# Side-chain swaps in an antibody Fv against acyl carrier protein

The target was an acyl carrier protein from Gammaproteobacteria.

Target sequence: MEKYSIAQQALLAEVGRILDEPDIRPTDHFIELGGNSMLALQVASMLKEQQIEINVAQLLGDRLENVFIEFTETQLESCE

Starting Fv, numbered sequentially along each chain: VH: EVKLHQSGAELVNPGASVKISCKAPGYTANMFINEWVKQRPGHGLEWIGEISERFDATNYNEKFKDKATFTADTSSNTAYMQLSSLTSDDSAVYYCAKREAKYWGQGTTVTVSS VL: DIELTQSPSSMYASLGERVTITCKASQDIRKYLNWFQQKPGKSPKTLIYHASKLKDGVPSRFSGSGSGQDYSLIISSLEFEDMGIYYCLQVSRVPFTFGGGTKLELK

Predicted starting complex, target first:
């Protein structure tokens, strides 16, 4: 059973939540699921709260499984 | 740089269990995924699996699903791996890692005696 | 599982020489490939992630390239501190898998 990483699963979950689509597949395209540039920025913003950054251009143009996931490197001072 | 601190070396008897810890600094609390790797001379490196309490997810390498059990304590930013029913094949250096192996711990040597 | 085949398994190189190490995946891994270095008795040190992105703090003489199934790590001008074993790691699908390593020795 070839499986996707936890980071990839987090992306799929956020896309499903924002698009109100419970049956997101890694091979789906965000645009074909009803996404647009405004919703892509919303997905990116919500993932950033989880310290996950994505390439928005890839989200708009590639299969969800191919969207590169990068982790935030900078520590925030907001709470201290 | 990010420093993951693992618990010390273990010398254990066959059939026993061992629990390895991996504590990360508080400023890495945003690194929600903890990963484990085994290294033996002559056998290279093997990914054991990953866990995230934040994402409520675990992936075990099938080879290790009956050997390793992951837990994590988010309040202390510490991950744990328990190895059970130890045999000589379990003698290795075990690493914790984060960010898809971008950051590594110092390693924990487990030696299973005869 | 995705297999990674590194070449060469070992090599000798002179200071200042350009070094190229390759990693071939058994299937398309879409640039989900990391490179790391390990020196004897030390923990691994990641150099490159996502095939070509240089990790902060890693000297610019290191670079990575590739796509699909074929990837390379390049050291533009070898330095003494670059001796060690280099590994590729795919993070495209679980289980993540490692290449067999390339031992780099000074000529």
């Amino acid at each position: 059973m070839e499986k996707y990483s936890i980071a990839q699963q987090a992306l799929l979950a956020e896309v499903g939540r924002i698009l109100d689509e419970p049956d997101i597949r890694p091979t789906d395209h965000f645009i074909e699921l009803g996404g647009n540039s405004m919703l892509a920025l919303q997905v990116a913003s919500m993932l950033k709260e989880q310290q996950i950054e994505i390439n928005v251009a890839q989200l708009l143009g590639d299969r969800l499984e191919n969207v590169f996931i990068e982790f935030t490197e900078t520590q925030l001072e907001s709470c201290e | 740089e990010v420093k993951l601190h693992q618990s010390g070396a273990e010398l254990v008897n066959p059939g026993a269990s061992v629990k390895i810890s991996c504590k990360a600094p508080g400023y890495t609390a945003n690194m929600f995924i903890n990963e484990w790797v085994k290294q033996r001379p002559g056998h290279g490196l093997e990914w054991i699996g990953e866990i995230s309490e934040r994402f409520d997810a675990t992936n075990y390498n099938e080879k290790f699903k009956d050997k390793a059990t992951f837990t994590a304590d988010t309040s202390s930013n510490t991950a744990y791996m328990q190895l059970s029913s130890l045999t000589s094949d379990d003698s290795a250096v075990y690493y914790c890692a984060k960010r898809e192996a971008k950051y590594w711990g110092q390693g924990t040597t487990v030696t299973v005696s005869s | 599982d995705i297999e990674l085949t590194q070449s060469p398994s070992s090599m000798y190189a002179s200071l200042g020489e350009r070094v190229t190490i390759t990693c071939k995946a058994s299937q398309d891994i879409r640039k989900y490939l990391n490179w790391f270095q390990q020196k004897p008795g030390k923990s691994p040190k990641t150099l490159i992630y996502h095939a070509s992105k240089l990790k902060d703090g890693v000297p610019s003489r290191f670079s990575g390239s590739g796509s699909g199934q074929d990837y390379s790590l390049i050291i533009s001008s070898l330095e003494f501190e670059d001796m060690g074993i280099y590994y590729c790691l795919q993070v495209s699908r679980v289980p993540f898998t490692f290449g067999g390593g390339t031992k780099l020795e000074l000529k």

All structures were predicted, and every effect on binding was inferred from their computed interface scores rather than measured.

Trial 1. Swapping VL Arg93 to Leu, in CDR-L3, left the score about level. Arginine had packed against target Tyr4 and formed a salt bridge with Glu65, whereas leucine lay against Tyr4 and Glu2. VL Arg30 took over the pairing with target Glu65, which may have offset the lost charge. The starting sequence remained the working design.

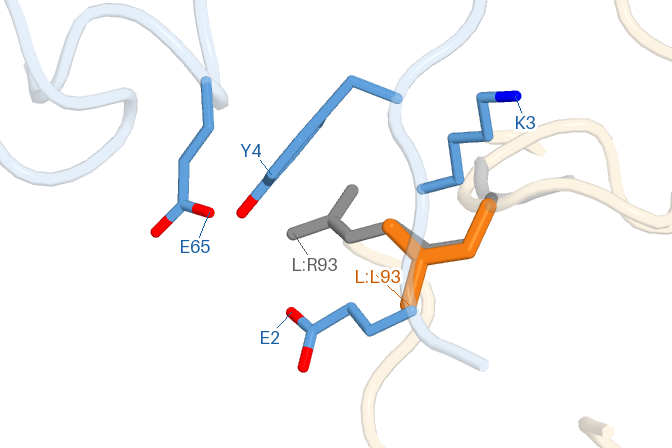
VL Arg93 to Leu near target Glu2, Lys3, Tyr4 and Glu65, with the old side chain gray, the new one orange and target residues blue. Here and below, any dashes link polar atoms that lie close in one sampled model; the description keeps to bonds found in a majority of the models.

Trial 2. A second swap at this position, VL Arg93 to His, scored below the working design. The variant could not be placed reliably on the target, so its contacts offered no explanation. Since leucine had been tolerated, loss of charge alone was an unlikely cause. The ring may have suited the space beside target Tyr4 less well than a flexible chain. Arg93 was kept.

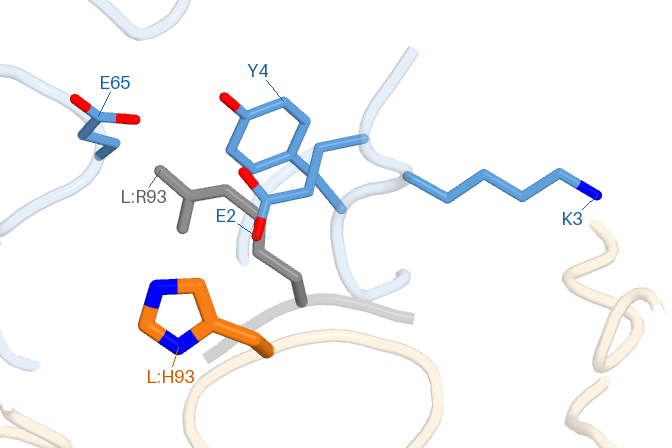
VL Arg93 to His, with target Glu2, Lys3, Tyr4 and Glu65.

Trial 3. VL Arg30 to His, in CDR-L1, made no appreciable difference to predicted binding. Histidine reproduced both the hydrogen bond and the packing that arginine had made with target Asn66, suggesting that either polar side chain could serve this neutral amide. The swap was not carried forward.

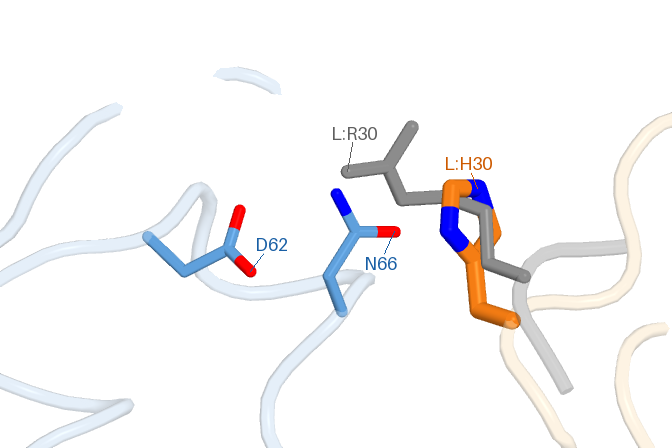
VL Arg30 to His, with target Asp62 and Asn66.

Trial 4. VH Glu50 to Phe, in CDR-H2, was predicted to impair binding. Glutamate had packed against target Ile6 and hydrogen-bonded to its backbone. No dependable pose emerged for the variant, but a phenyl ring cannot supply that bond, and its bulk may have crowded the site. Glu50 stayed.

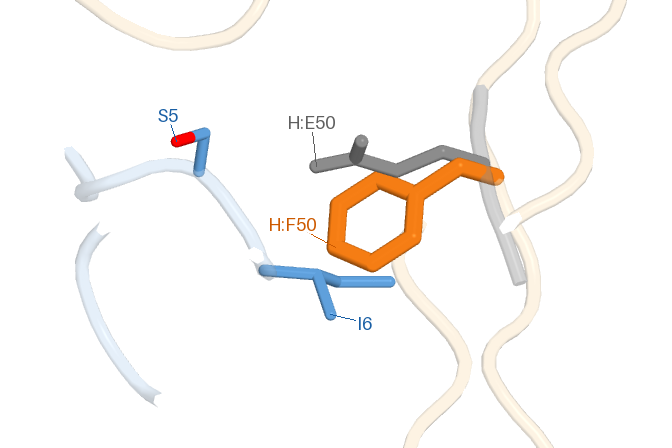
VH Glu50 to Phe, laid onto the earlier design's pose, with target Ser5 and Ile6.

Trial 5. With VH Tyr27 to Phe, in CDR-H1, the score hardly moved. Tyrosine had made no consistent contact with the target, while phenylalanine settled against target Gln75 and Leu76. The added packing, near the end of the target chain, apparently counted for little, and the working design was unchanged.

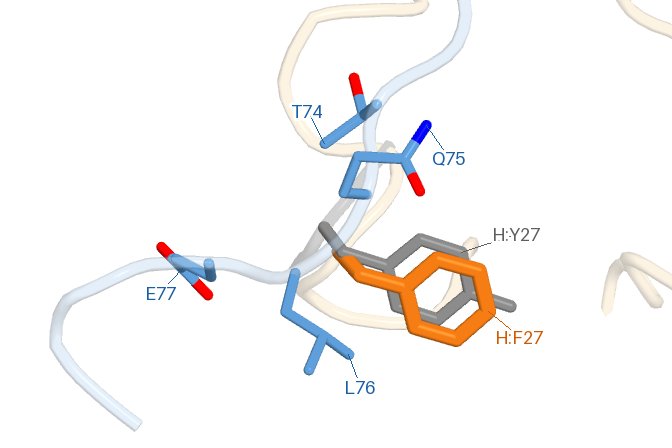
VH Tyr27 to Phe, with target Thr74, Gln75, Leu76 and Glu77.

Trial 6. VH Arg54 to His, in CDR-H2, was predicted to boost binding greatly. Arginine had only grazed Gln50, on a target helix, whereas histidine hydrogen-bonded to it. The compact ring probably held its polar atoms at a better distance from the amide. Contacts also shifted farther away: VL Tyr32 gained a hydrogen bond to the backbone of target Ile69, VL Tyr49 to Glu73, and VL Arg93 to the backbone of Glu65. Bonds from VH Asn30, VH Tyr103 and VL Arg30 were lost, so the benefit may have reflected a wider resettling of the interface. This variant became the working design.

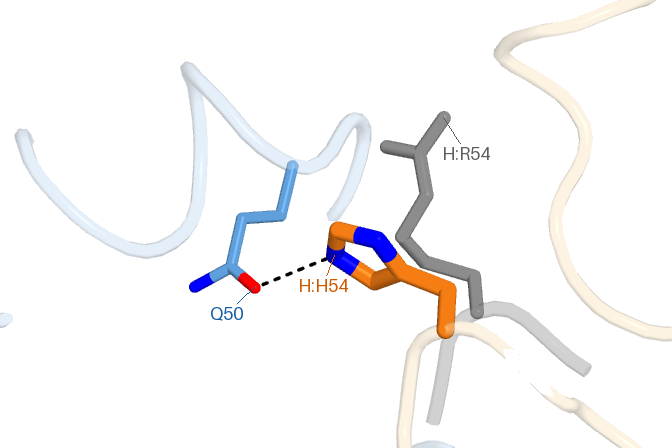
VH Arg54 to His, with target Gln50.

Trial 7. VH Asn30 to Thr, in CDR-H1, proved inferior by the score. Asparagine had packed against target Gln51, while threonine hydrogen-bonded to that residue through its own backbone. The VL bonds gained in trial 6 disappeared, although VL Arg30 recovered its bond to target Asn66. The branched side chain may have nudged the Fv out of its improved seating, and the swap was dropped.

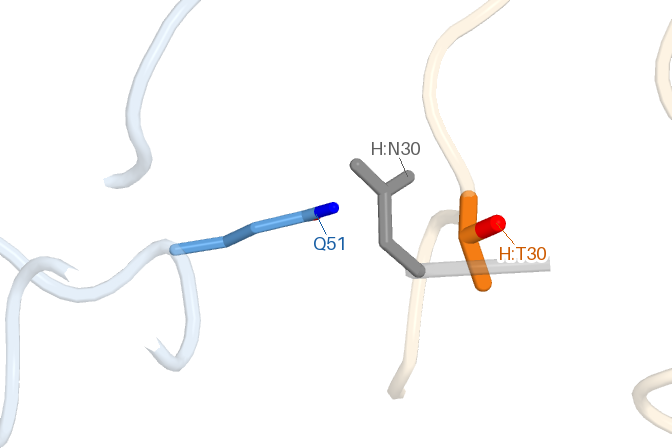
VH Asn30 to Thr, with target Gln51.

Trial 8. The swap of VH Arg99 to Ser, in CDR-H3, was predicted to diminish binding. Arginine had packed against target Phe71 and hydrogen-bonded to the backbone of Thr72. Serine kept the packing but not the bond, presumably for lack of reach. The VL bonds from trial 6 were again lost, and new contacts elsewhere did not compensate. Arg99 was retained.

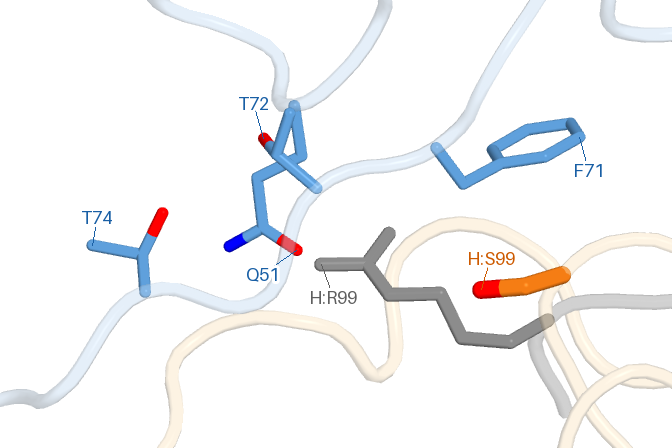
VH Arg99 to Ser, with target Gln51, Phe71, Thr72 and Thr74.

Trial 9. VH Ala57 to Leu, in CDR-H2, scored above the working design. Alanine had packed only against target Ile6, while leucine also reached Gln9, one turn along the same helix. The larger aliphatic group probably covered more of that helical face. Elsewhere, VL Arg30 gained a hydrogen bond to the backbone of target Glu65. Leu57 joined His54 in the working design.

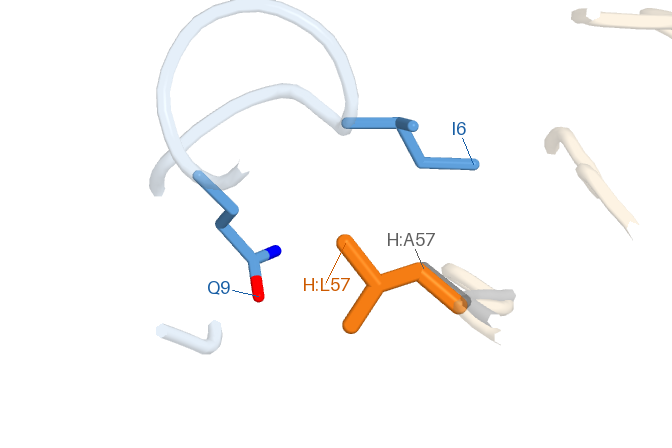
VH Ala57 to Leu, with target Ile6 and Gln9.

Trial 10. VL Phe96 to Trp, in CDR-L3, was predicted to impair binding. Phenylalanine had rested against target Ser5, but tryptophan found no stable contact. A hydrogen bond between VH Asn59 and target Gln9, present in the working design, was also lost. The indole may have been too large for the space, and Phe96 stayed.

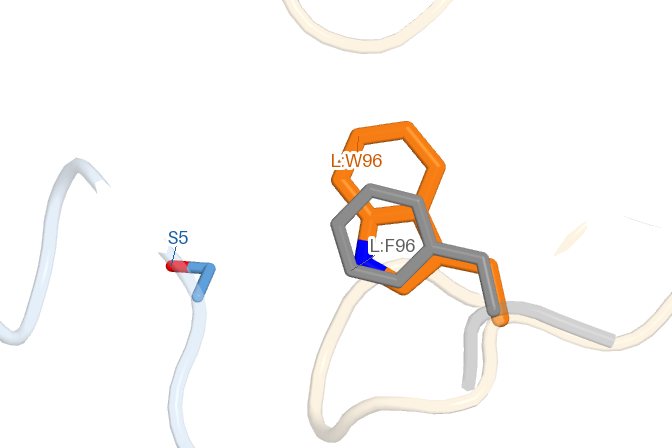
VL Phe96 to Trp, with target Ser5.

Trial 11. VH Arg99 to Gly, in CDR-H3, scored below the working design. In that design arginine formed a salt bridge with target Glu77, besides its contacts with Phe71 and Thr72. Glycine retained only a faint touch on Phe71. Together with the serine result, this suggested a need for a long side chain able to reach polar partners beyond the ring. The swap was discarded.

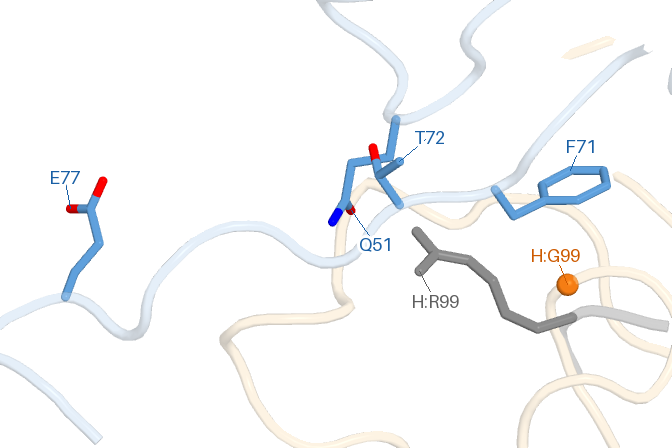
VH Arg99 to Gly, with target Gln51, Phe71, Thr72 and Glu77.

Trial 12. Predicted binding was essentially unchanged by VL Lys53 to Asn, in CDR-L2. Lysine had formed a salt bridge with target Glu70, which the shorter, neutral asparagine scarcely reached. The ion pair seemed to contribute little, as is common when water competes for both charges. The working design kept Lys53.

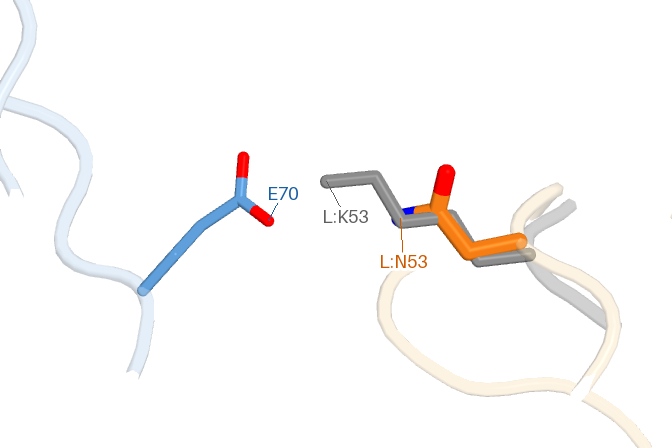
VL Lys53 to Asn, with target Glu70.

Trial 13. VH Tyr27 to Gln, in CDR-H1, scored on a par with the working design. Tyrosine by now packed against target Leu76, whereas glutamine merely brushed Glu77, and VH Val2 took up the contact with Leu76. As with phenylalanine, the identity of this residue appeared to matter little, and the swap was not adopted.

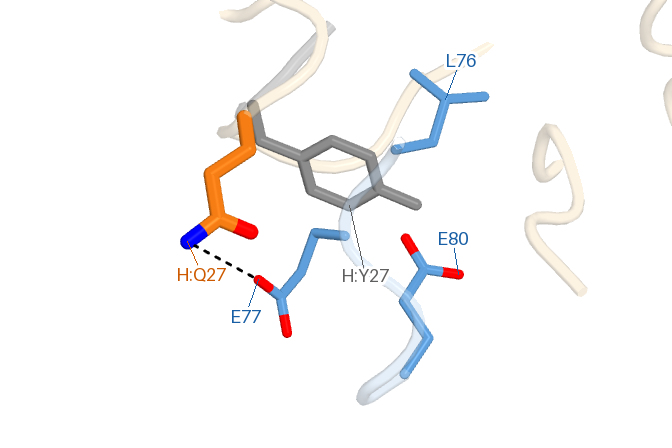
VH Tyr27 to Gln, with target Leu76, Glu77 and Glu80.

Trial 14. VH Glu100 to Gly, in CDR-H3, was far inferior by the score. Glutamate had packed against target Phe71, probably through its methylene groups, and glycine left almost nothing against the ring. VH Asn59 lost its bond to target Gln9, and VL Arg30 exchanged its bonds to the backbone of Glu65 and Asn66 for a salt bridge with Asp62. Added flexibility in CDR-H3 may have compounded the lost packing. Glu100 was kept.

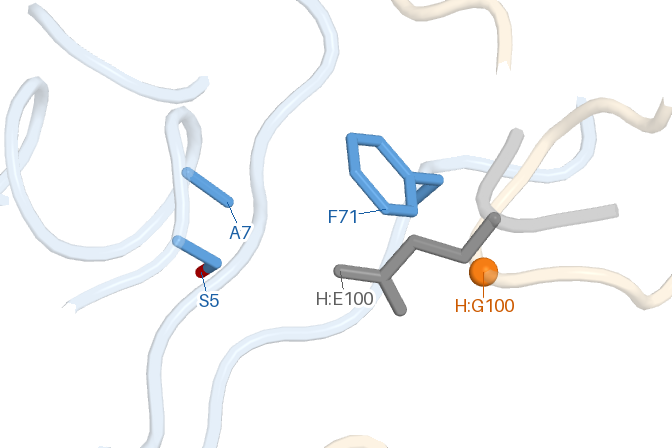
VH Glu100 to Gly, with target Ser5, Ala7 and Phe71.

Trial 15. VH Tyr103 to Asn, in CDR-H3, was predicted to diminish binding sharply. The tyrosine ring had packed against target Glu77, while asparagine made only glancing contact with Glu73. VH Arg99 gained a salt bridge to target Glu73, but VH Asn30 lost its packing on Gln51 and VH Asn59 its bond to Gln9. The ring may have both supplied contact surface and braced its own loop. Tyr103 stayed.

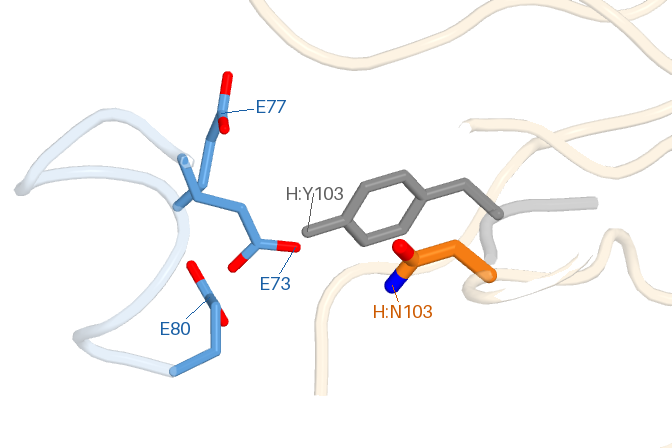
VH Tyr103 to Asn, with target Glu73, Glu77 and Glu80.

The best design overall was that of trial 9, combining VH Arg54 to His with VH Ala57 to Leu. It scored far above the starting Fv, and its interface was predicted with confidence.

Final sequence: VH: EVKLHQSGAELVNPGASVKISCKAPGYTANMFINEWVKQRPGHGLEWIGEISEHFDLTNYNEKFKDKATFTADTSSNTAYMQLSSLTSDDSAVYYCAKREAKYWGQGTTVTVSS VL: DIELTQSPSSMYASLGERVTITCKASQDIRKYLNWFQQKPGKSPKTLIYHASKLKDGVPSRFSGSGSGQDYSLIISSLEFEDMGIYYCLQVSRVPFTFGGGTKLELK

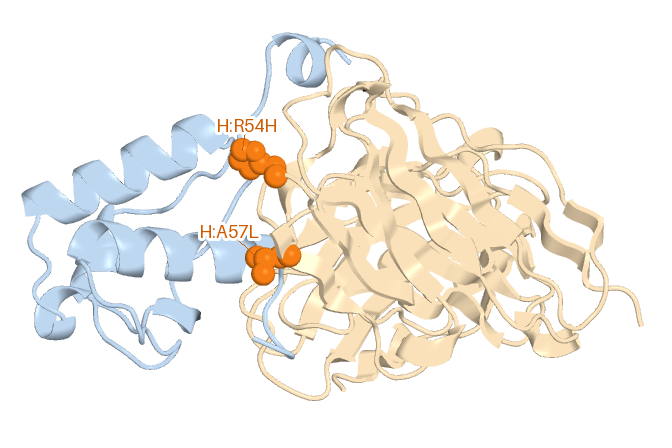
The final complex, with the target pale blue, the Fv pale orange and side chains that differ from the start shown as orange spheres.

The predictions favored close coverage of the target helix bearing Ile6, Ala7, Gln9 and Ala10. Leucine at VH 57 extended a hydrophobic patch that included VH Ile33 and Phe55, while VH Glu50 bonded to the target backbone. Target Gln50 was better served by a compact hydrogen-bonding ring at VH 54 than by arginine. Around target Phe71, Thr72 and Glu77, the predictions favored substantial side chains in CDR-H3: the long, basic Arg99, Glu100 for packing and the aromatic Tyr103. VH 27, VL 30 and VL 53 tolerated the swaps tried, and the salt bridges from VL Lys53 and Arg93 appeared dispensable or replaceable. The changes to avoid, by these predictions, were trimming those CDR-H3 side chains, adding aromatic bulk at VH 50 or VL 96, and placing threonine at VH 30 or histidine at VL 93.